# Exploring a minibinder for ring-hydroxylating dioxygenase subunit beta

The target is ring-hydroxylating dioxygenase subunit beta, from Pseudomonadota.

Target sequence: MSATPLKAEATTVIDPEIHLRIEDFLTCYAHVLDDGTIDEWPGFFAEDAIYQITTRENCEAGYPIGVLYCEGRGMITDRVKALKTANIFEGHTYCHILGRPSVRQERLGVVAVRSNFSVFRTMEDGKAELFATGKYLDRIDLRDEQPRFLERRVILDSRRIDVLLVLPL

Starting binder sequence: NEYLEERMIELLFELFEIRRRAYKAYKEGDEEEKERLLEEKDRLVEENRDLIDYFIYGASDEKAYNLRLMYYEIMFIFSFIER

A model of the two together, with the target as the first chain:
Amino acid sequence: MSATPLKAEATTVIDPEIHLRIEDFLTCYAHVLDDGTIDEWPGFFAEDAIYQITTRENCEAGYPIGVLYCEGRGMITDRVKALKTANIFEGHTYCHILGRPSVRQERLGVVAVRSNFSVFRTMEDGKAELFATGKYLDRIDLRDEQPRFLERRVILDSRRIDVLLVLPL
Amino acid sequence: NEYLEERMIELLFELFEIRRRAYKAYKEGDEEEKERLLEEKDRLVEENRDLIDYFIYGASDEKAYNLRLMYYEIMFIFSFIER
Repeated sequence: MSATPLKAEATTVIDPEIHLRIEDFLTCYAHVLDDGTIDEWPGFFAEDAIYQITTRENCEAGYPIGVLYCEGRGMITDRVKALKTANIFEGHTYCHILGRPSVRQERLGVVAVRSNFSVFRTMEDGKAELFATGKYLDRIDLRDEQPRFLERRVILDSRRIDVLLVLPL
Repeated sequence: NEYLEERMIELLFELFEIRRRAYKAYKEGDEEEKERLLEEKDRLVEENRDLIDYFIYGASDEKAYNLRLMYYEIMFIFSFIER
């Protein structure tokens, strides 16, 4: 597969019920992260899923790894352990703002999904600021009742990232 | 400089492959293989110390910044495994 990001294409005709399942899944994901219940985060991923955070510049240059790269739910779980051990400082709260997803059927029971997002961070003093903005490029397995990511690629438009404290987005 | 960038990308791919294998050994409890791969990683880093230092301390352009971030991400998992 090319190193270029999955481009949005003409929307495939998808059952509205399937669209609702996808929207609910993505919304639940965002709520879990925003509510700080990060122990639930690995459960959104298939066992062999890939989770990546990278920049638009890295994607365009064909650089494969990016800012954060997890292969498998096990590594995603280990990231949670690391974040909890580091004791995420400052008492910030986060709020995901999700764009409407574009959905294309990739194969039976698996969809490719593209959506815009922004995350606002509110500091302890009450000041809110834009923390991250970009696109999600997802592959979602819908074969079981509970959807799971086969892949979530977070493509950041923001170019300044604190790598040591990169939170799940 | 494009030559140095290409060399760094090649190094990052090699380190990433060692990371994949080391993480697998770590998860499987294969301590002997894990330690062997961590030693291989240490050797590769030391053999390329000047190149790595150039990107960490010397270069300041946008491409260098991106390559540095990739290096840090690769090394993060090695550090996790070594704990």

Every structure and outcome here comes from computational prediction, not measurement.

## Trial 1: Ile9→Leu + Phe16→Met + Glu62→Asp

Problem: In the starting binder, Ile9 rests on target Tyr63, and Phe16 on target Ile65 and Tyr69. Binder Glu62 forms a salt bridge with target Arg159, near the target's like-charged Glu57. After these mutations, does the binder bind more or less avidly?

Solution: Apparently neither; predicted binding looks unchanged. Leu9 and Met16 keep the same partners, and Asp62 adds a salt bridge to target Arg160 but remains near Glu57. These conservative swaps probably preserve the existing fit. The starting binder remains the working design.

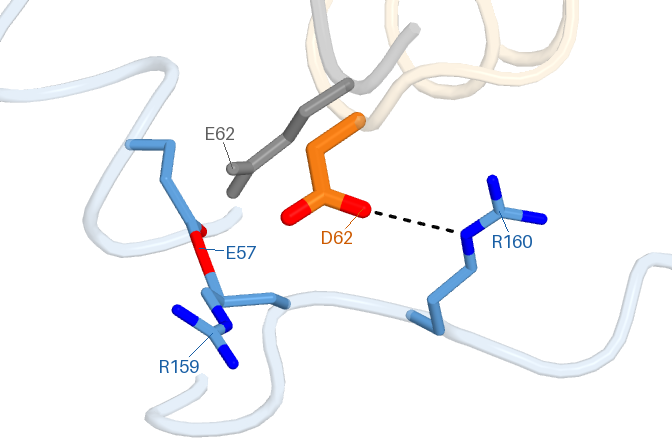
Glu62→Asp, with the old side chain gray, the new one orange, and target Glu57, Arg159 and Arg160 blue. Each close-up shows one of several predicted models, with close polar atoms joined by dashes; the text counts only contacts that most of the models share.

## Trial 2: Leu12→Ile + Glu17→Pro

Problem: In the binder's first helix, Leu12 grazes target Ile65, and Glu17 has no lasting target contact. Is the mutated version a better binder than the working design?

Solution: Yes, it is predicted to be better, and both mutations carry forward. Ile12 still only grazes Ile65, and Pro17 finds no partner, so the contacts do not explain the gain. Proline usually disturbs helices, making this a risky lesson to generalize.

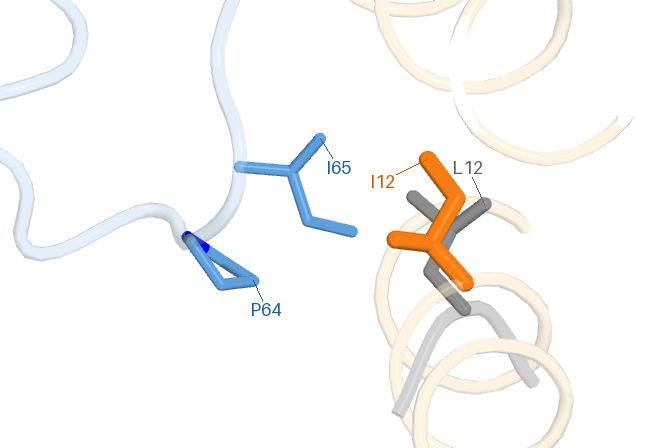
Leu12→Ile with target Pro64 and Ile65.

## Trial 3: Ile9→Glu + Phe80→Asn

Problem: Binder Ile9 lies against target Tyr63, and Phe80, in the third helix, against target Asp78. If the working design acquires these mutations, which way does binding move?

Solution: Downward, the prediction says, so neither is kept. Glu9 keeps its contact with Tyr63 and adds a hydrogen bond, but Asn80 hardly reaches Asp78. The new bond may not repay the loss of hydrophobic surface.

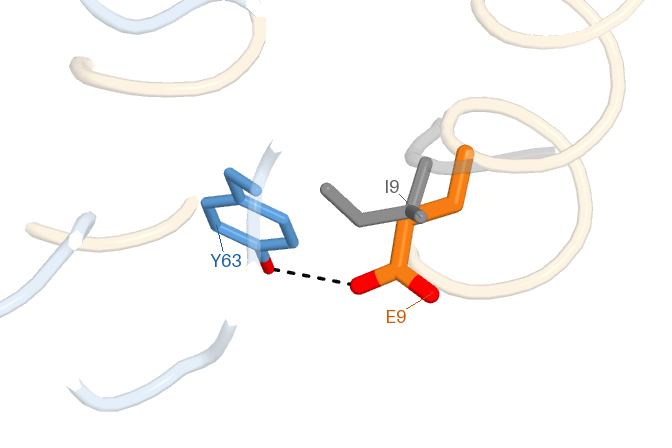
Ile9→Glu with target Tyr63.

## Trial 4: Ile9→Leu + Leu69→Gln + Ile77→Trp

Problem: Binder Ile9 touches target Tyr63. In the third helix, Leu69 skims target Gly66, Val67 and Ile161, while Ile77 meets target Met75. Does the mutated binder bind more or less avidly?

Solution: More avidly, by prediction, and all three mutations join the working design. Leu9 keeps its partner, Gln69 settles against Val67, and Trp77 spreads over target Met75, Asp78 and Arg79. Binder Arg19 also trades a backbone hydrogen bond to target Tyr69 for a salt bridge with target Glu71, and no longer sits near the like-charged Arg79. The broad tryptophan ring plausibly helps, but its effect is not isolated.

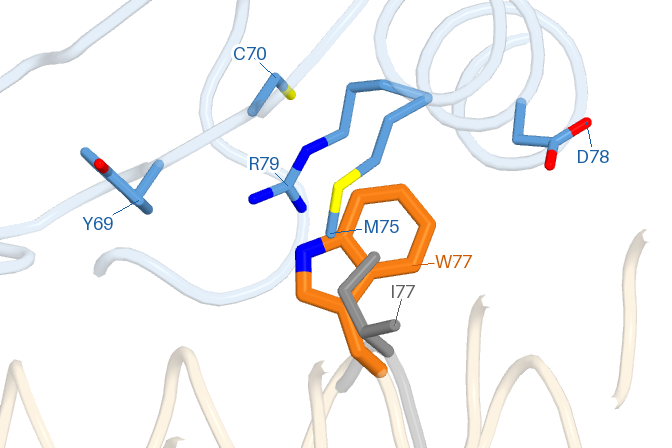
Ile77→Trp with target Met75, Asp78 and Arg79.

## Trial 5: Phe55→Leu + Tyr65→Leu + Glu73→Ala

Problem: Binder Phe55, in the second helix, has no regular target partner. In the third, Tyr65 contacts target Arg160 and hydrogen-bonds to the backbone of Ile161. Binder Glu73 touches target Ile65, Val67 and Leu68, hydrogen-bonds to the Tyr69 backbone and pairs with Arg79. Is this version the better binder?

Solution: No, the two are predicted to be on par, and the working design stands. Leu65 shifts to target Arg159, and Ala73 retains only Val67. Binder Trp77 picks up a hydrogen bond to the Tyr69 backbone, which might offset some of the loss.

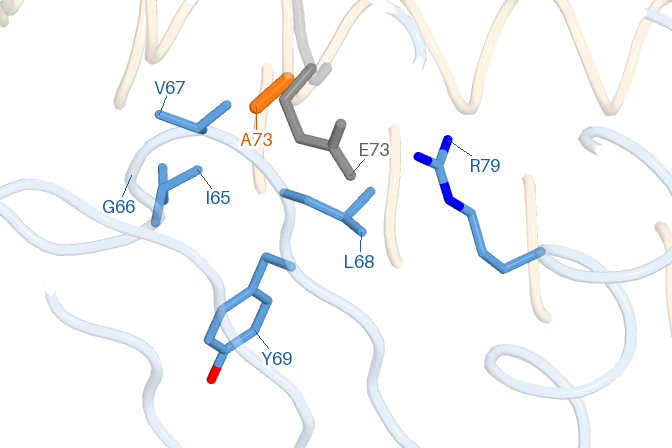
Glu73→Ala with target Val67, Tyr69 and Arg79.

## Trial 6: Asn66→His + Glu73→Trp + Phe76→Gln

Problem: Along the binder's third helix, Asn66 hydrogen-bonds to target Thr55 and touches Asn58, Glu73 links target Tyr69 and Arg79, and Phe76 covers target Arg79 and Ala82. Where would these mutations take binding?

Solution: Sharply downward in the prediction, so they are dropped. Trp73 makes broad contact and still bonds to the Tyr69 backbone, but cannot form the salt bridge. His66 loses the Thr55 hydrogen bond, and Gln76 only brushes the target. Extra bulk seems a poor substitute for matched chemistry, although any of the three could be responsible.

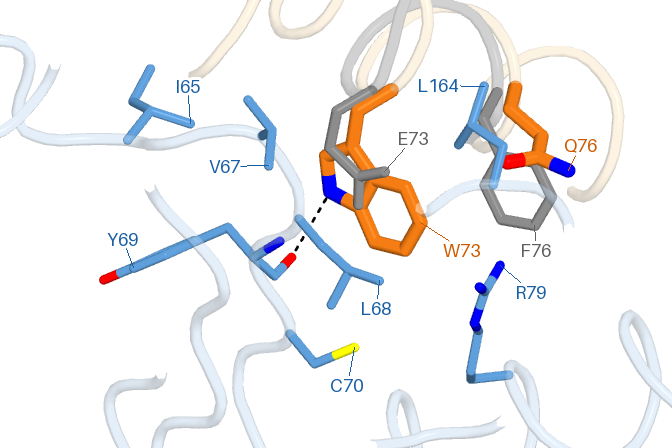
Glu73→Trp + Phe76→Gln with target Tyr69, Arg79 and Leu164.

## Trial 7: Glu73→Ile + Phe80→His

Problem: Binder Glu73 bonds to target Tyr69 and Arg79, while binder Phe80 leans on target Asp78 and Ala82. After these mutations, is binding more or less avid?

Solution: Far less avid, as computed, and the working design stays. The variant cannot be placed reliably on the target, so its contacts are unknown. Isoleucine's side chain can make neither of glutamate's polar bonds, which may contribute.

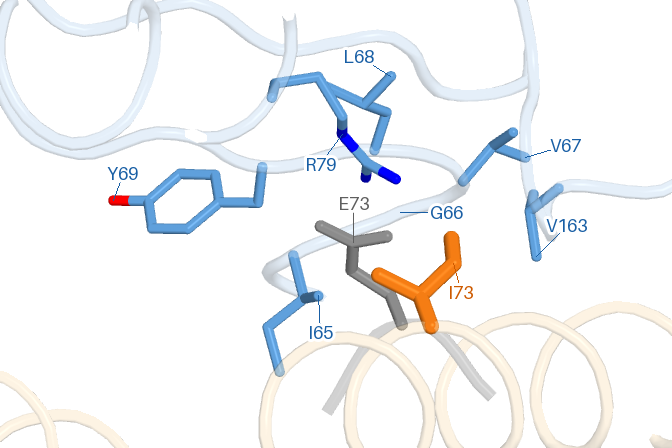
Glu73→Ile, overlaid on the working design's pose, with target Val67, Tyr69 and Arg79.

## Trial 8: Ile12→Tyr + Arg19→Val + Glu62→Trp

Problem: Binder Ile12 grazes target Ile65. Binder Arg19 pairs with target Glu71 and touches Met75, and binder Glu62 pairs with target Arg159. Does this version bind better than the working design?

Solution: No, it is a poorer binder by prediction and is set aside. Tyr12 now rests on Ile65, and Trp62 on target Glu57 and Arg159, but Val19 falls out of contact. The added packing probably cannot replace the lost salt bridges.

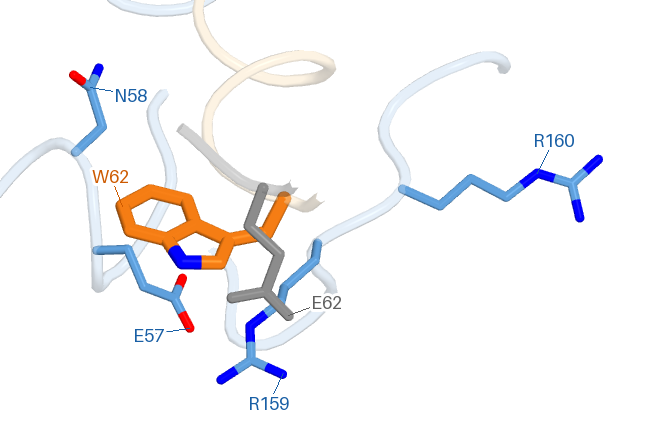
Glu62→Trp with target Glu57, Asn58, Arg159 and Arg160.

## Trial 9: Ile12→Lys + Glu73→Ala

Problem: Binder Ile12 just reaches target Ile65, and binder Glu73 joins the target's Val67–Tyr69 strand to Arg79. If the working design takes both mutations, which way does binding move?

Solution: Steeply downward, as modelled, so neither stays. Lys12 hydrogen-bonds to the Ile65 backbone, while Ala73 touches only Val67. Binder Met70 also loses Ile65, and binder Phe76 loses Arg79. These wider losses, with no substitute bond from binder Trp77, may explain the contrast with trial 5.

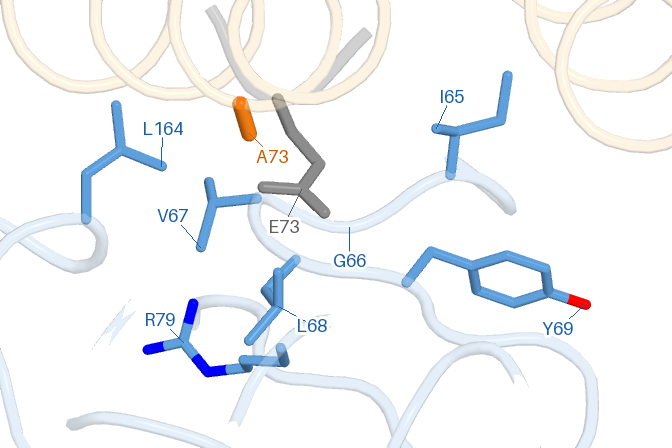
Glu73→Ala with target Ile65, Val67, Tyr69 and Arg79.

## Trial 10: Ile12→Leu + Ser60→Asp + Gln69→Leu

Problem: Binder Ile12 skims target Ile65, Ser60 in a binder loop skims target Arg160, and binder Gln69 sits against target Val67. Does the mutated binder hold on more or less avidly?

Solution: Less avidly, the prediction suggests, and the working design is retained. Leu12 and Leu69 keep the same partners, Asp60 has no lasting contact, and binder Glu73 slips off Ile65. These small shifts do not clearly explain the decline.

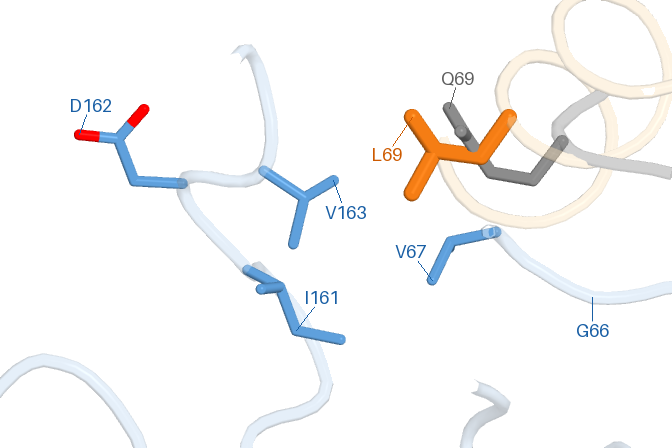
Gln69→Leu with target Gly66, Val67 and Ile161.

## Trial 11: Leu9→Ala + Glu73→Ser + Phe76→Ala

Problem: Binder Leu9 meets target Tyr63, Glu73 bonds to target Tyr69 and Arg79, and Phe76 lies over target Arg79 and Ala82. Is the mutated version the better binder?

Solution: No, it is predicted to be much poorer and is discarded. Ala9 still touches Tyr63, and Ser73 bonds to the backbone of target Val67, but neither Ser73 nor Ala76 holds Arg79. Binder Met70 and Ile74 also leave target Ile65. Shrinking several side chains together likely loosens the fit.

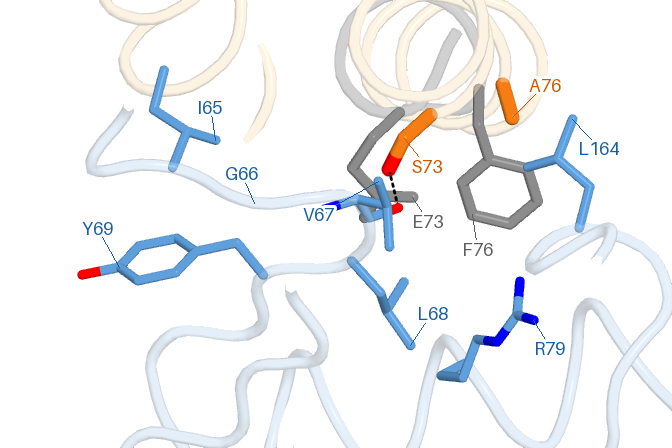
Glu73→Ser + Phe76→Ala with target Val67, Arg79 and Leu164.

## Trial 12: Phe13→Ile + Lys27→Ile + Asn66→Met

Problem: In the binder's first helix, Phe13 rests on target Pro64 and Lys27 pairs with target Asp78. Binder Asn66 contacts target Thr55 and Asn58. In which direction would these mutations move binding?

Solution: Probably nowhere; predicted binding stays flat, and nothing carries forward. Both isoleucines lose touch with the target, while Met66 lies against target Glu57, Asn58 and Tyr63. Either the lost contacts matter little or methionine's packing compensates.

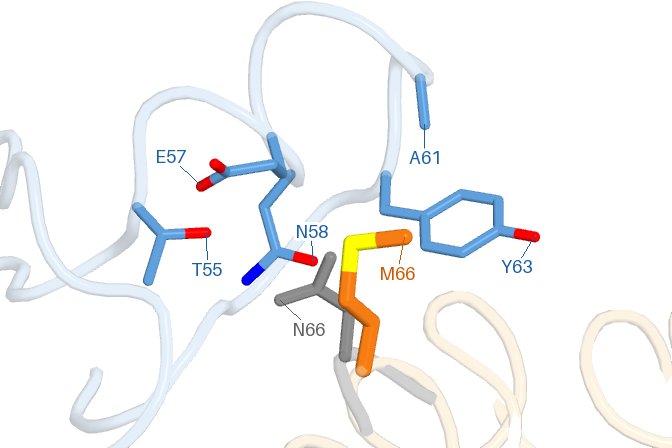
Asn66→Met with target Thr55, Glu57, Asn58 and Tyr63.

## Trial 13: Phe13→Tyr + Arg20→His + Glu73→Trp

Problem: Binder Phe13 touches target Pro64, while binder Arg20 and Glu73 form salt bridges with target Glu71 and Arg79, respectively. After these mutations, is binding more or less avid?

Solution: Much less avid, by prediction, so the working design holds. Tyr13 adds contact with target Ile65, and His20 hydrogen-bonds to Glu71, but both salt bridges disappear. Trp73 also lacks the backbone bond to target Tyr69. Losing these polar links is a likely cause.

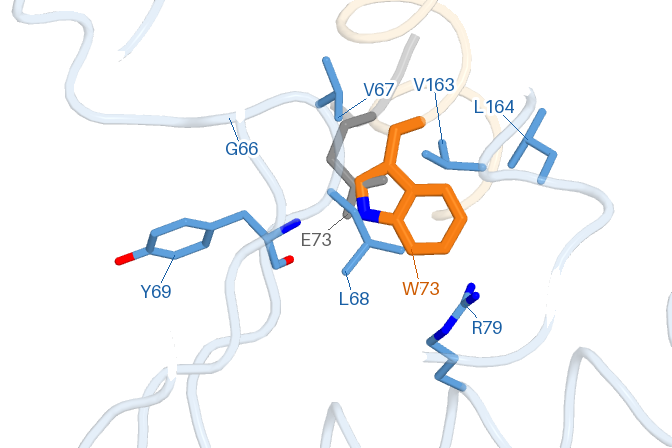
Glu73→Trp with target Val67, Leu68, Arg79 and Leu164.

## Trial 14: Lys27→Arg + Tyr65→Leu

Problem: Binder Lys27 pairs with target Asp78, and binder Tyr65 engages target Arg160 and Ile161. Is this version a better binder than the working design?

Solution: No, they are computed to be about equal, and neither mutation is kept. Arg27 preserves the salt bridge and adds contact with target Gly74, while Leu65 has no consistent partner. As in trial 5, the tyrosine appears dispensable.

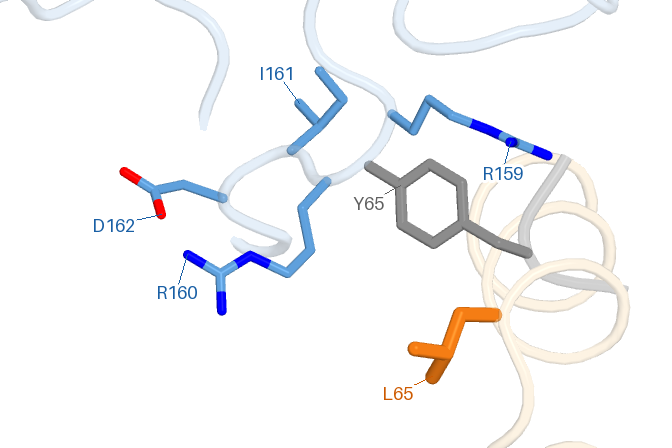
Tyr65→Leu with target Arg159, Arg160, Ile161 and Asp162.

## Trial 15: Lys27→Arg + Tyr65→Leu + Glu73→Ala

Problem: Binder Lys27 meets target Asp78, Tyr65 meets target Arg160 and Ile161, and Glu73 bonds to target Tyr69 and Arg79. If the working design acquires all three mutations, where does binding go?

Solution: Downward, as predicted, so they are not adopted. Arg27 touches target Gly74 without its salt bridge, Leu65 grazes Arg160, and Ala73 keeps only target Val67. Because Glu73→Ala is the sole difference from trial 14, it accounts for the decline here, probably through its lost bonds and packing.

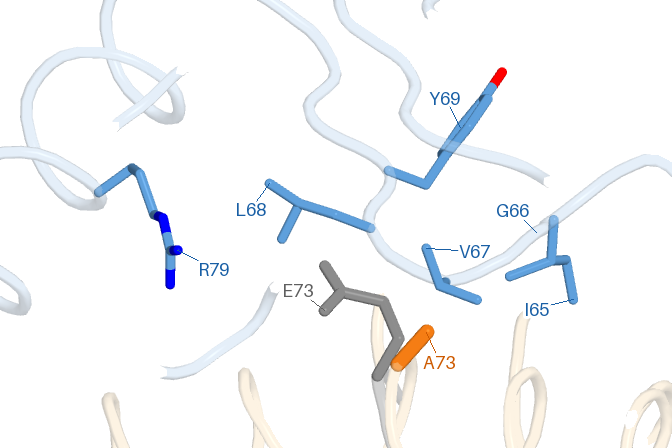
Glu73→Ala with target Val67, Leu68, Tyr69 and Arg79.

## Trial 16: Arg19→Val + Tyr23→Ile

Problem: In the binder's first helix, Arg19 pairs with target Glu71. Binder Tyr23 rests on target Met75 and hydrogen-bonds to Asp78 and the backbone of Gly74 and Met75. Does the mutated binder bind more or less avidly?

Solution: Far less avidly in the prediction, and the working design remains. Val19 loses contact, and Ile23 keeps only the packing on Met75. Hydrocarbon side chains presumably leave this polar patch unsatisfied, though the two effects are not separated.

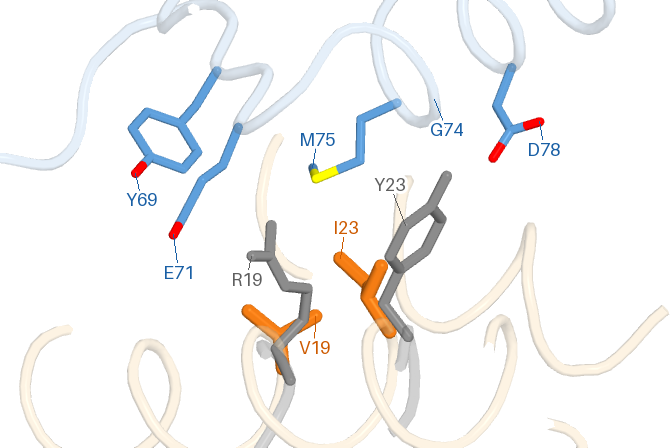
Arg19→Val + Tyr23→Ile with target Glu71, Gly74, Met75 and Asp78.

## What the predictions favor

The best design overall comes from trial 4 and carries Ile9→Leu + Leu12→Ile + Glu17→Pro + Leu69→Gln + Ile77→Trp. It is predicted to bind far better than the starting binder, with a confidently modelled interface.

Final binder sequence: NEYLEERMLELIFELFPIRRRAYKAYKEGDEEEKERLLEEKDRLVEENRDLIDYFIYGASDEKAYNLRQMYYEIMFWFSFIER

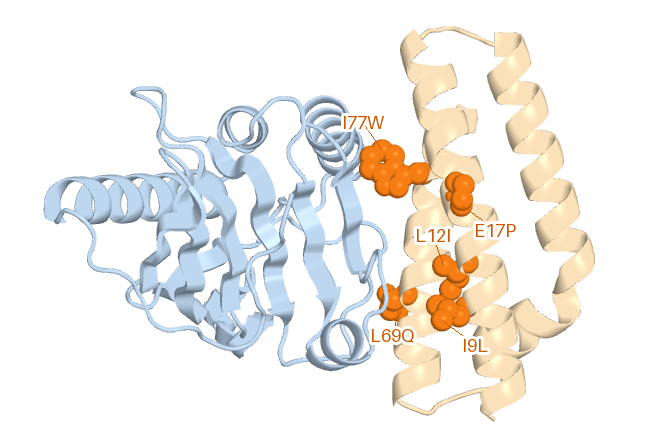
The final complex, with the target pale blue, the binder pale orange and the side chains that differ from the start as orange spheres.

The predictions most clearly favor glutamate at binder position 73, where it reaches both the target's Tyr69 backbone and Arg79. Every variant replacing it fares worse, except in trial 5. Grouped mutations also suggest keeping the binder's hydrogen-bonding Tyr23, arginines at 19 and 20 opposite target Glu71, and an acid at 62 opposite target Arg159.

Around these polar links, the favored binder lays aromatic residues at 76, 77 and 80 over the target's Met75–Ala82 helical surface, and hydrophobic residues at 9, 16, 70 and 74 against its Tyr63–Gly66 loop. Binder positions 13, 27, 65 and 66 appear more forgiving. The predictions discourage trading salt bridges for bulk, and replacing the third helix's interface phenylalanines with small or polar side chains.